# Exploring a nanobody interface with a CP12 domain-containing protein

The surface this nanobody covers is made of one face of a helix, the loop and strand that follow it, and a stretch near the N-terminus. It belongs to a CP12 domain-containing protein from unclassified Synechococcales. All structures and binding changes here are computational predictions, not observations.

Target sequence: MSEYLYDPEQEPEEWQEPIYAETPSQARRDCARRAADYTEQNQAPVELVKTSKASNQSQKRYLCHFRGFKP

Starting nanobody: QVQLVESGGGVVQAGGSLRLSCAASGSNFSIVYMAWYRQAPGNVRRLVAAIRSSTGSTNYEDSVRGRFTISRDNAENTVSLQMNSLKPEDTAIYYCNVLSYSYDTGVNKASWGQGTQVTVSS

This is the structural model for those sequences.
């Protein structure tokens, strides 16, 4: 990898990924770790915007909502 | 939201050294990933150096490897860039970039400094 470019004028993408966790707190921590992993992999920031339940009836399925440049 | 204060820029002769610092402040947060970018006139912003807080893993642009060292002080929430053997092509505005985690909201946020000018004269 010779270099990583970041253009702050370029619009970031938003996307979601599913995750399983026992509690909302664990889901938030796991989503945040994944955002940090993506940030390190991309050498560009990937934010965790929110963590939500996958559906109103879901107890252990969550969605990580990211913003950044998708890996 | 984390606020960043950059310092340490200036004018220096080729072969000289500068140390940039970026102090993060805010409420109930931790620093996850820290980076310095630079932007030369007429160019896009490019990664210079980065460090991951949890592992201490670092990455450097090829042109600065061996000359620049990124480091962090978790107790003071400060990231620094030691720049040695400076060359005229290192002239740029240097931007601190921090990915933080908020314990209050459970999200990651990216913050950017306002930039500090580094000028290396021959």
């Amino acid at each position: 990898m010779s270099e990583y470019l970041y253009d702050p004028e370029q619009e970031p993408e938003e996307w979601q990924e599913p995750i399983y966790a026992e509690t909302p707190s664990q889901a938030r921590r796991d989503c945040a770790r994944r955002a940090a992993d993506y940030t390190e992999q991309n050498q560009a920031p990937v934010e965790l915007v929110k963590t939500s339940k996958a559906s109103n009836q879901s107890q252990k399925r969550y969605l990580c909502h990211f913003r950044g440049f998708k890996p | 939201q984390v606020q960043l204060v950059e310092s340490g820029g200036g004018v220096v002769q080729a072969g000289g050294s500068l140390r940039l610092s970026c102090a993060a402040s805010g409420s109930n947060f931790s620093i996850v990933y820290m980076a310095w970018y630079r932007q030369a006139p007429g160019n896009v912003r490019r990664l210079v150096a980065a460090i991951r807080s949890s592992t201490g893993s670092t990455n450097y642009e090829d042109s600065v490897r061996g000359r620049f060292t990124i480091s962090r002080d978790n107790a003071e929430n400060t990231v620094s860039l030691q720049m040695n053997s400076l060359k005229p092509e290192d002239t740029a505005i240097y931007y601190c970039n921090v990915l933080s985690y908020s314990y209050d909201t459970g999200v990651n946020k990216a913050s950017w400094g306002q930039g500090t000018q580094v000028t290396v004269s021959s």

Numbering runs sequentially along each chain, not by an antibody scheme. Each variant is built on and compared with the reference, the best design so far.

## R52K and N97F

The binder's Arg52, in CDR2, rests against target Ala36 and forms salt bridges with Asp37 and Glu40. In CDR3, Asn97 grazes target Pro45. The R52K/N97F variant is predicted to bind worse.

Lysine keeps both bridges but loses packing against Ala36 and Asp37, while phenylalanine meets target Thr39 and Pro45. Arginine's broad tip may suit the helix better, though either replacement could be responsible.

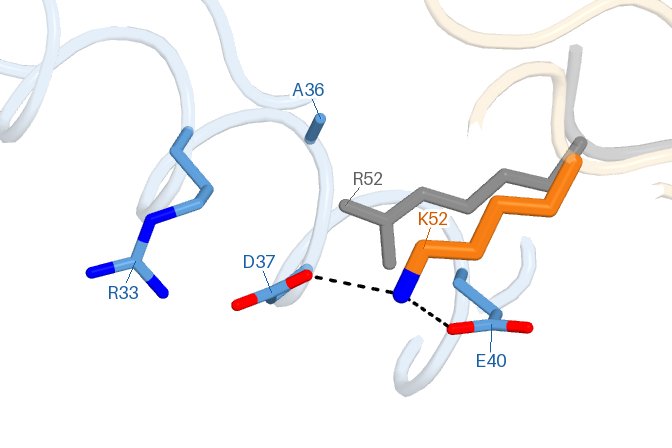
R52K, with the old side chain gray, the new one orange, and target Arg33, Ala36, Asp37 and Glu40 blue. Each close-up shows one of several predicted models, with close polar atoms joined by dashes; the discussion ignores those that don't recur across predictions.

## N97V and A110G

In CDR3, Asn97 lies near target Pro45, while Ala110 touches Pro45 and Glu47 and hydrogen-bonds to the latter through its backbone. For this binder, the pair is expected to hinder binding severely.

No reliable complex emerges. Glycine may loosen the backbone and remove useful packing, but its effect cannot be separated from valine's.

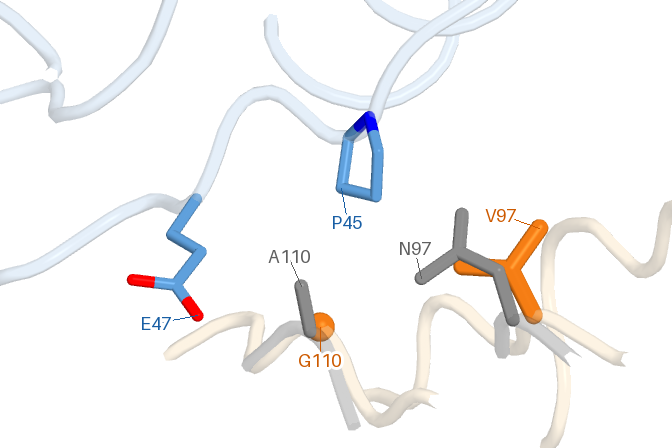
A110G and N97V beside target Pro45 and Glu47.

## G106T

Gly106 in CDR3 skims target Arg28 and Leu48. With G106T included, the binder is predicted to fall far short of the reference.

Threonine settles against Arg28, and binder Asn59 loses its hydrogen bond to target Gln43. The contacts hardly explain so large a drop; perhaps a side chain branched next to the backbone strains the loop.

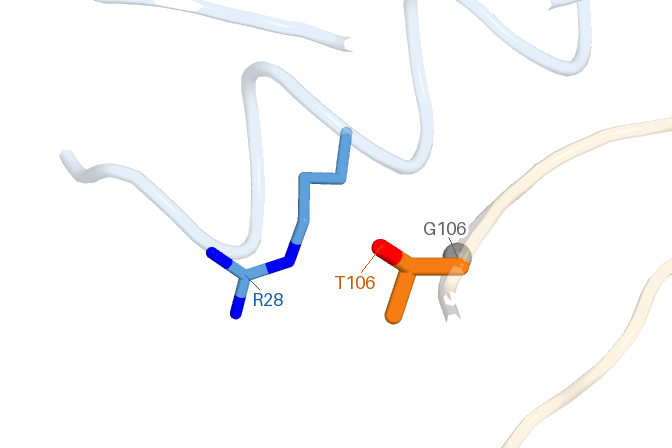
G106T beside target Arg28.

## Y33R and L99H

Tyr33 in CDR1 lies against target Thr39 and Glu40 and hydrogen-bonds to Gln43. Leu99 in CDR3 touches target Thr39 and Glu47. The model says these replacements greatly weaken the interface.

The binder can no longer be placed with confidence. Putting two more polar side chains around Thr39 may disrupt the packing there.

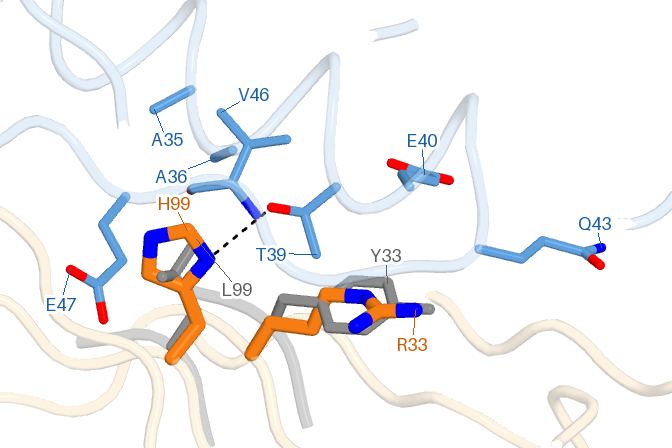
L99H and Y33R among target residues including Thr39, Glu40, Gln43 and Glu47.

## V32I

Val32 in CDR1 touches Ala36 on the target helix. The V32I variant binds far worse, according to the prediction.

Isoleucine still touches Ala36, but target Glu40 loses its packing with binder Arg52 and its hydrogen bond to binder Ser57. One extra carbon may be enough to nudge CDR2 out of position.

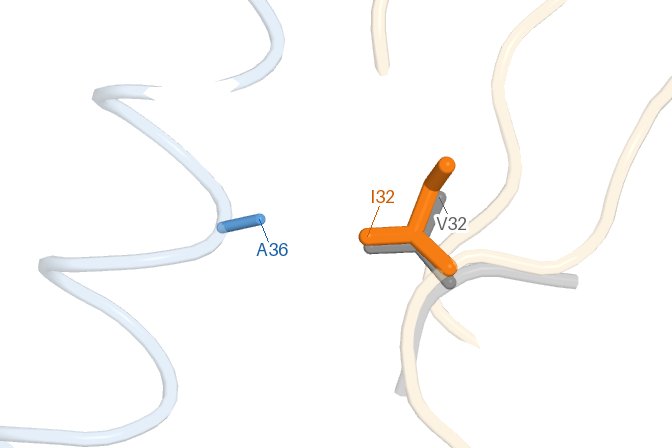
V32I beside target Ala36.

## V107I

Val107 in CDR3 leans on Leu48 and Val49 of the target strand. For this binder, V107I is computed to be roughly binding-neutral, and the reference keeps valine.

Isoleucine only brushes target Leu48, Val49 and Lys50, suggesting that close packing here contributes little.

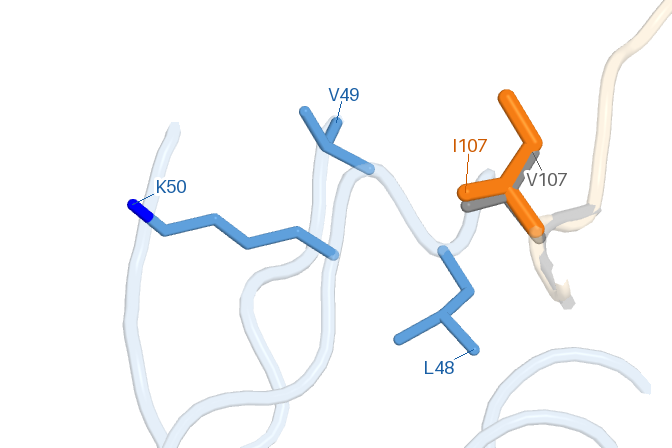
V107I beside target Leu48, Val49 and Lys50.

## S57G and V107L

Ser57 in CDR2 hydrogen-bonds to target Glu40, and binder Val107 contacts target Leu48 and Val49. With both replacements, the binder is expected to underperform the reference.

Leucine keeps the strand contacts and adds target Lys50, while glycine has no lasting partner. Losing the Glu40 bond is a plausible cause, although this variant does not isolate it.

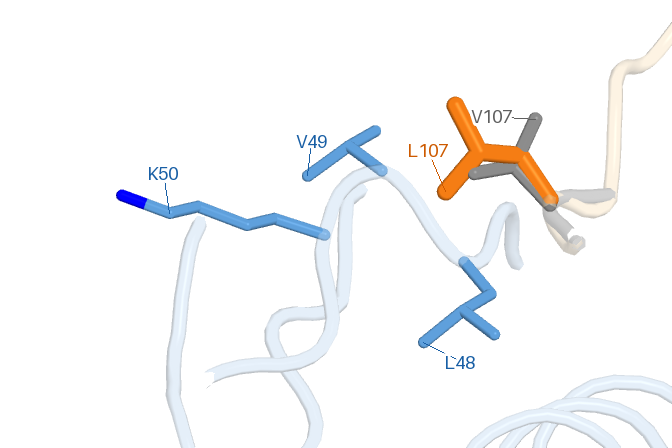
V107L beside target Leu48, Val49 and Lys50.

## N59L and L99E

Asn59 in CDR2 touches and hydrogen-bonds to target Gln43, while binder Leu99 sits against target Thr39 and Glu47. The model says the pair sharply weakens the interface.

It finds no dependable arrangement. Leucine's side chain cannot hydrogen-bond, and glutamate would bring negative charge near Glu47, so both may contribute.

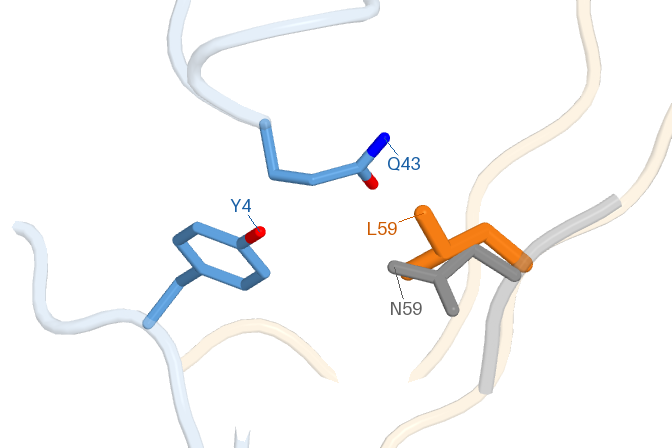
N59L laid onto the reference pose, with target Tyr4 and Gln43.

## S57R and T58I

The binder's Ser57 hydrogen-bonds to target Glu40, while its CDR2 neighbor Thr58 makes no consistent target contact. The S57R/T58I variant is predicted to bind better, and it becomes the reference.

Arg57 lies against Glu40 and forms a salt bridge with it, joining binder Arg52 at this acidic patch. Ile58 stays out of contact, and binder Asn59 loses its bond to target Gln43. The added charge pairing probably helps, though Ile58 may contribute indirectly.

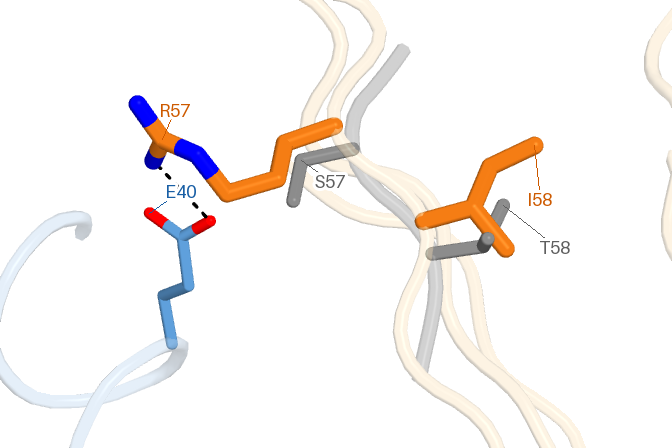
S57R and T58I with target Glu40.

## Y33L and N108M

Binder Tyr33 covers target Thr39 and Glu40. Asn108 in CDR3 touches target Ala32, Glu47 and Leu48, sharing a backbone hydrogen bond with Leu48. Together, the replacements are modelled as about binding-neutral and are not carried forward.

Methionine keeps that bond and trades Glu47 for target Ala35 and Ala36, while leucine loses Glu40. A gain at one position may offset a loss at the other.

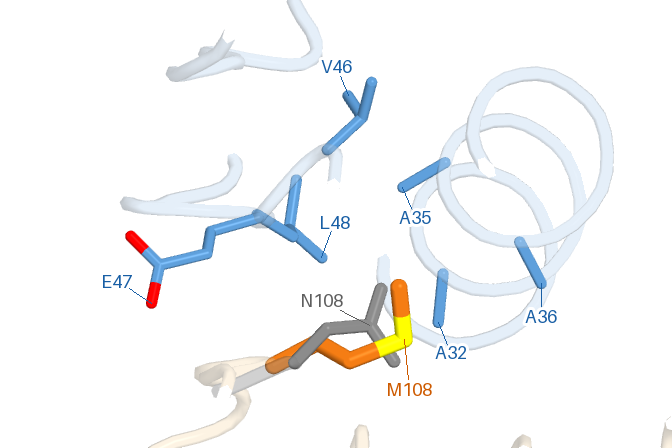
N108M among target residues including Ala32, Ala35, Ala36 and Leu48.

## A110M

Binder Ala110 nestles against target Pro45 and Glu47, with its backbone hydrogen-bonded to Glu47. As long as A110M is included, the binder is predicted to trail the reference by a wide margin.

No convincing bound structure results. A long side chain probably cannot fit where the chains approach so closely.

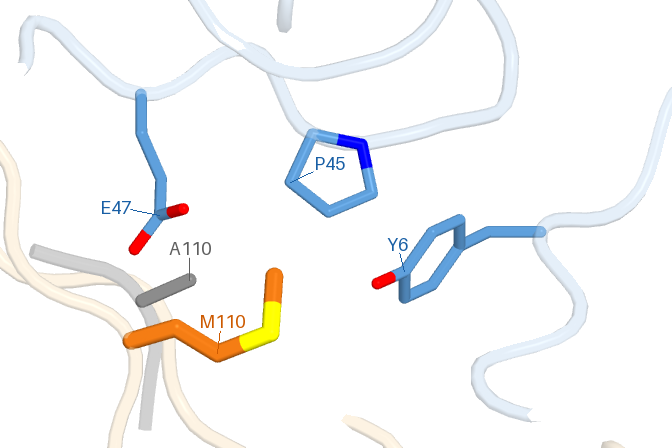
A110M beside target Tyr6, Pro45 and Glu47.

## L99K and A110P

Binder Leu99 now touches target Ala36 and Thr39, and binder Ala110 holds its backbone bond to target Glu47. The model says this pair weakens the interface drastically.

The binder's placement is uncertain. Lysine may bury a charge, and proline restricts the backbone and lacks an amide hydrogen. Either could upset the fit.

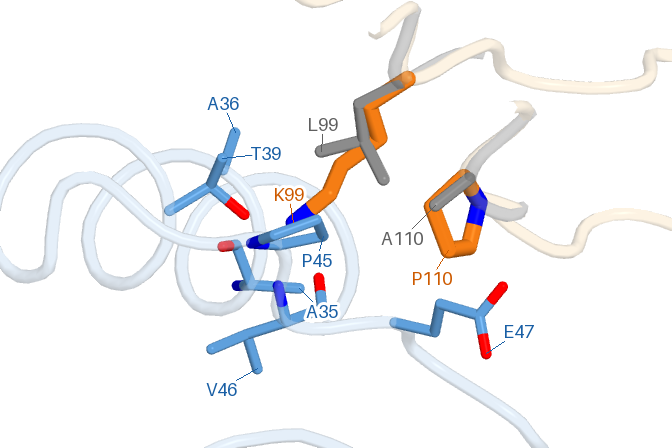
L99K and A110P laid onto the reference pose, near target Ala36, Thr39, Pro45 and Glu47.

## Y33T and N59G

Binder Tyr33 rests on target Thr39 and Glu40, while binder Asn59 now only grazes target Gln43. The Y33T/N59G variant is expected to bind much worse.

There is no trustworthy complex to inspect. Threonine may be too short to replace the ring's packing, and glycine may make CDR2 too flexible.

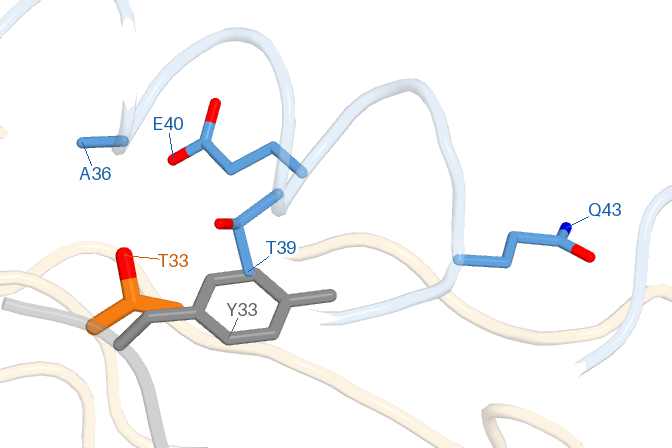
Y33T beside target Ala36, Thr39, Glu40 and Gln43.

## R57L

Binder Arg57 presses against target Glu40 in a salt bridge. For this binder, R57L is predicted to hinder binding.

Leucine scarcely reaches Glu40, and binder Arg52 also loses its packing there. Because Ile58 remains in the binder, this comparison supports a contribution from arginine itself, probably through its charge and reach.

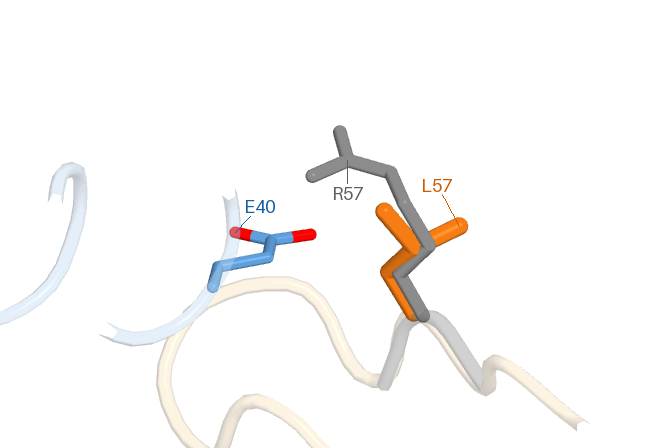
R57L beside target Glu40.

## Y103L and G106D

In CDR3, Tyr103 has no stable target contact, and Gly106 brushes target Arg28 and Leu48. With both replacements, the binder is expected to track the reference closely, so neither is kept.

Leu103 remains unengaged, while Asp106 forms a salt bridge with Arg28. The cost of losing glycine's flexibility, or of replacing tyrosine, may cancel any benefit.

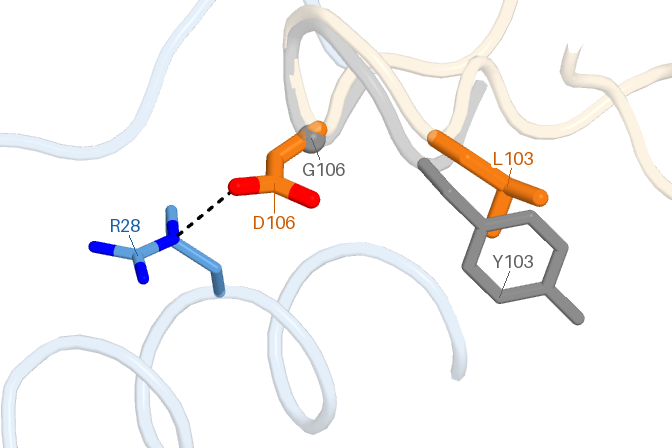
G106D and Y103L with target Arg28.

## N108L

Binder Asn108 sits between the target's helix and strand, touching Ala32, Glu47 and Leu48. The model says N108L strengthens the interface, and this variant becomes the reference.

Leucine contacts target Ala32, Ala35 and Leu48 and preserves the backbone bond to Leu48. A nonpolar side chain likely suits these neighbors better than an amide does. The gain comes even though binder Val107 loses its packing on the strand.

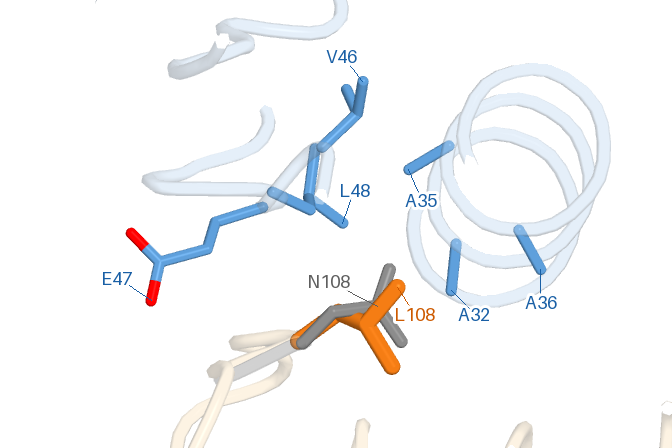
N108L among target residues including Ala32, Ala35, Glu47 and Leu48.

## Y101R

Tyr101 in CDR3 lies over target Ala32. The Y101R variant is computed to bind far worse.

The model cannot settle on a bound arrangement. Arginine gives up the aromatic ring and may be repelled by the nearby target residues Arg28, Arg29 and Arg33.

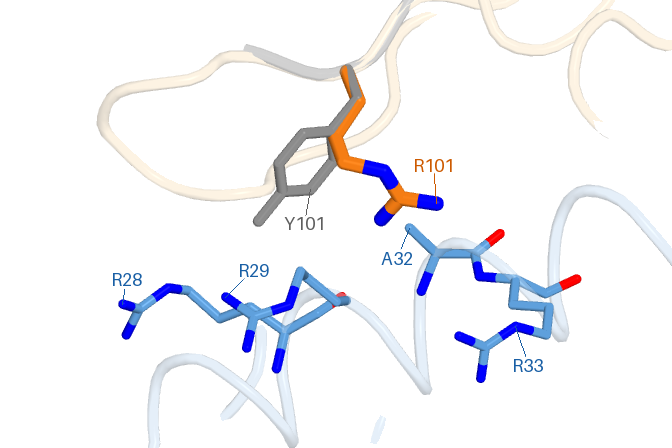
Y101R laid onto the reference pose, with target Arg28, Arg29, Ala32 and Arg33.

## S57R, T58I and N108L together

The best design overall carries these three replacements and is predicted to bind far better than the starting nanobody, with a confidently modelled interface.

Final sequence: QVQLVESGGGVVQAGGSLRLSCAASGSNFSIVYMAWYRQAPGNVRRLVAAIRSSTGRINYEDSVRGRFTISRDNAENTVSLQMNSLKPEDTAIYYCNVLSYSYDTGVLKASWGQGTQVTVSS

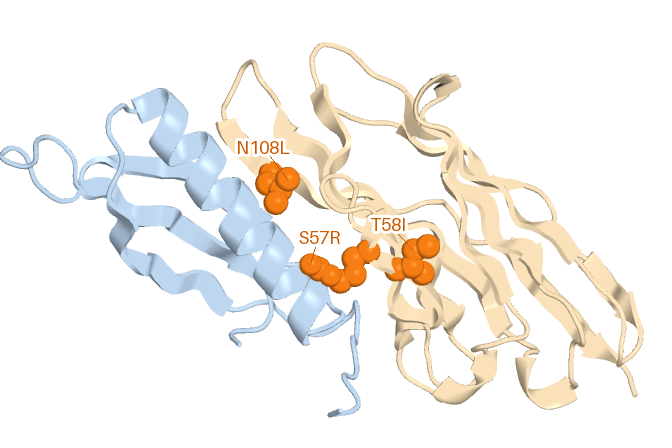
The final complex, with the target pale blue, the binder pale orange, and the S57R, T58I and N108L side chains as orange spheres.

## What this target wants

The predictions favor arginine at binder positions 52 and 57, facing the acidic patch of target Asp37 and Glu40. They also favor leucine at binder position 108, between the target's helix alanines and Leu48. Binder Tyr33, Leu99 and Tyr101 supply aromatic or aliphatic packing along the helix, while Val32 and Ala110 appear to need their compact size. Position 107 seems less important.

Backbone hydrogen bonds tie binder Leu108 and Ala110 to the target strand. The binder's framework, left unchanged throughout, also takes part: Tyr37 and Leu47 meet target Gln43, and Arg45 and Trp112 meet target Tyr6.

The predictions argue against extra bulk at binder positions 32 and 110, threonine at 106 and arginine at 101. Polar or charged residues at 99 also look risky, though each appears only alongside another replacement.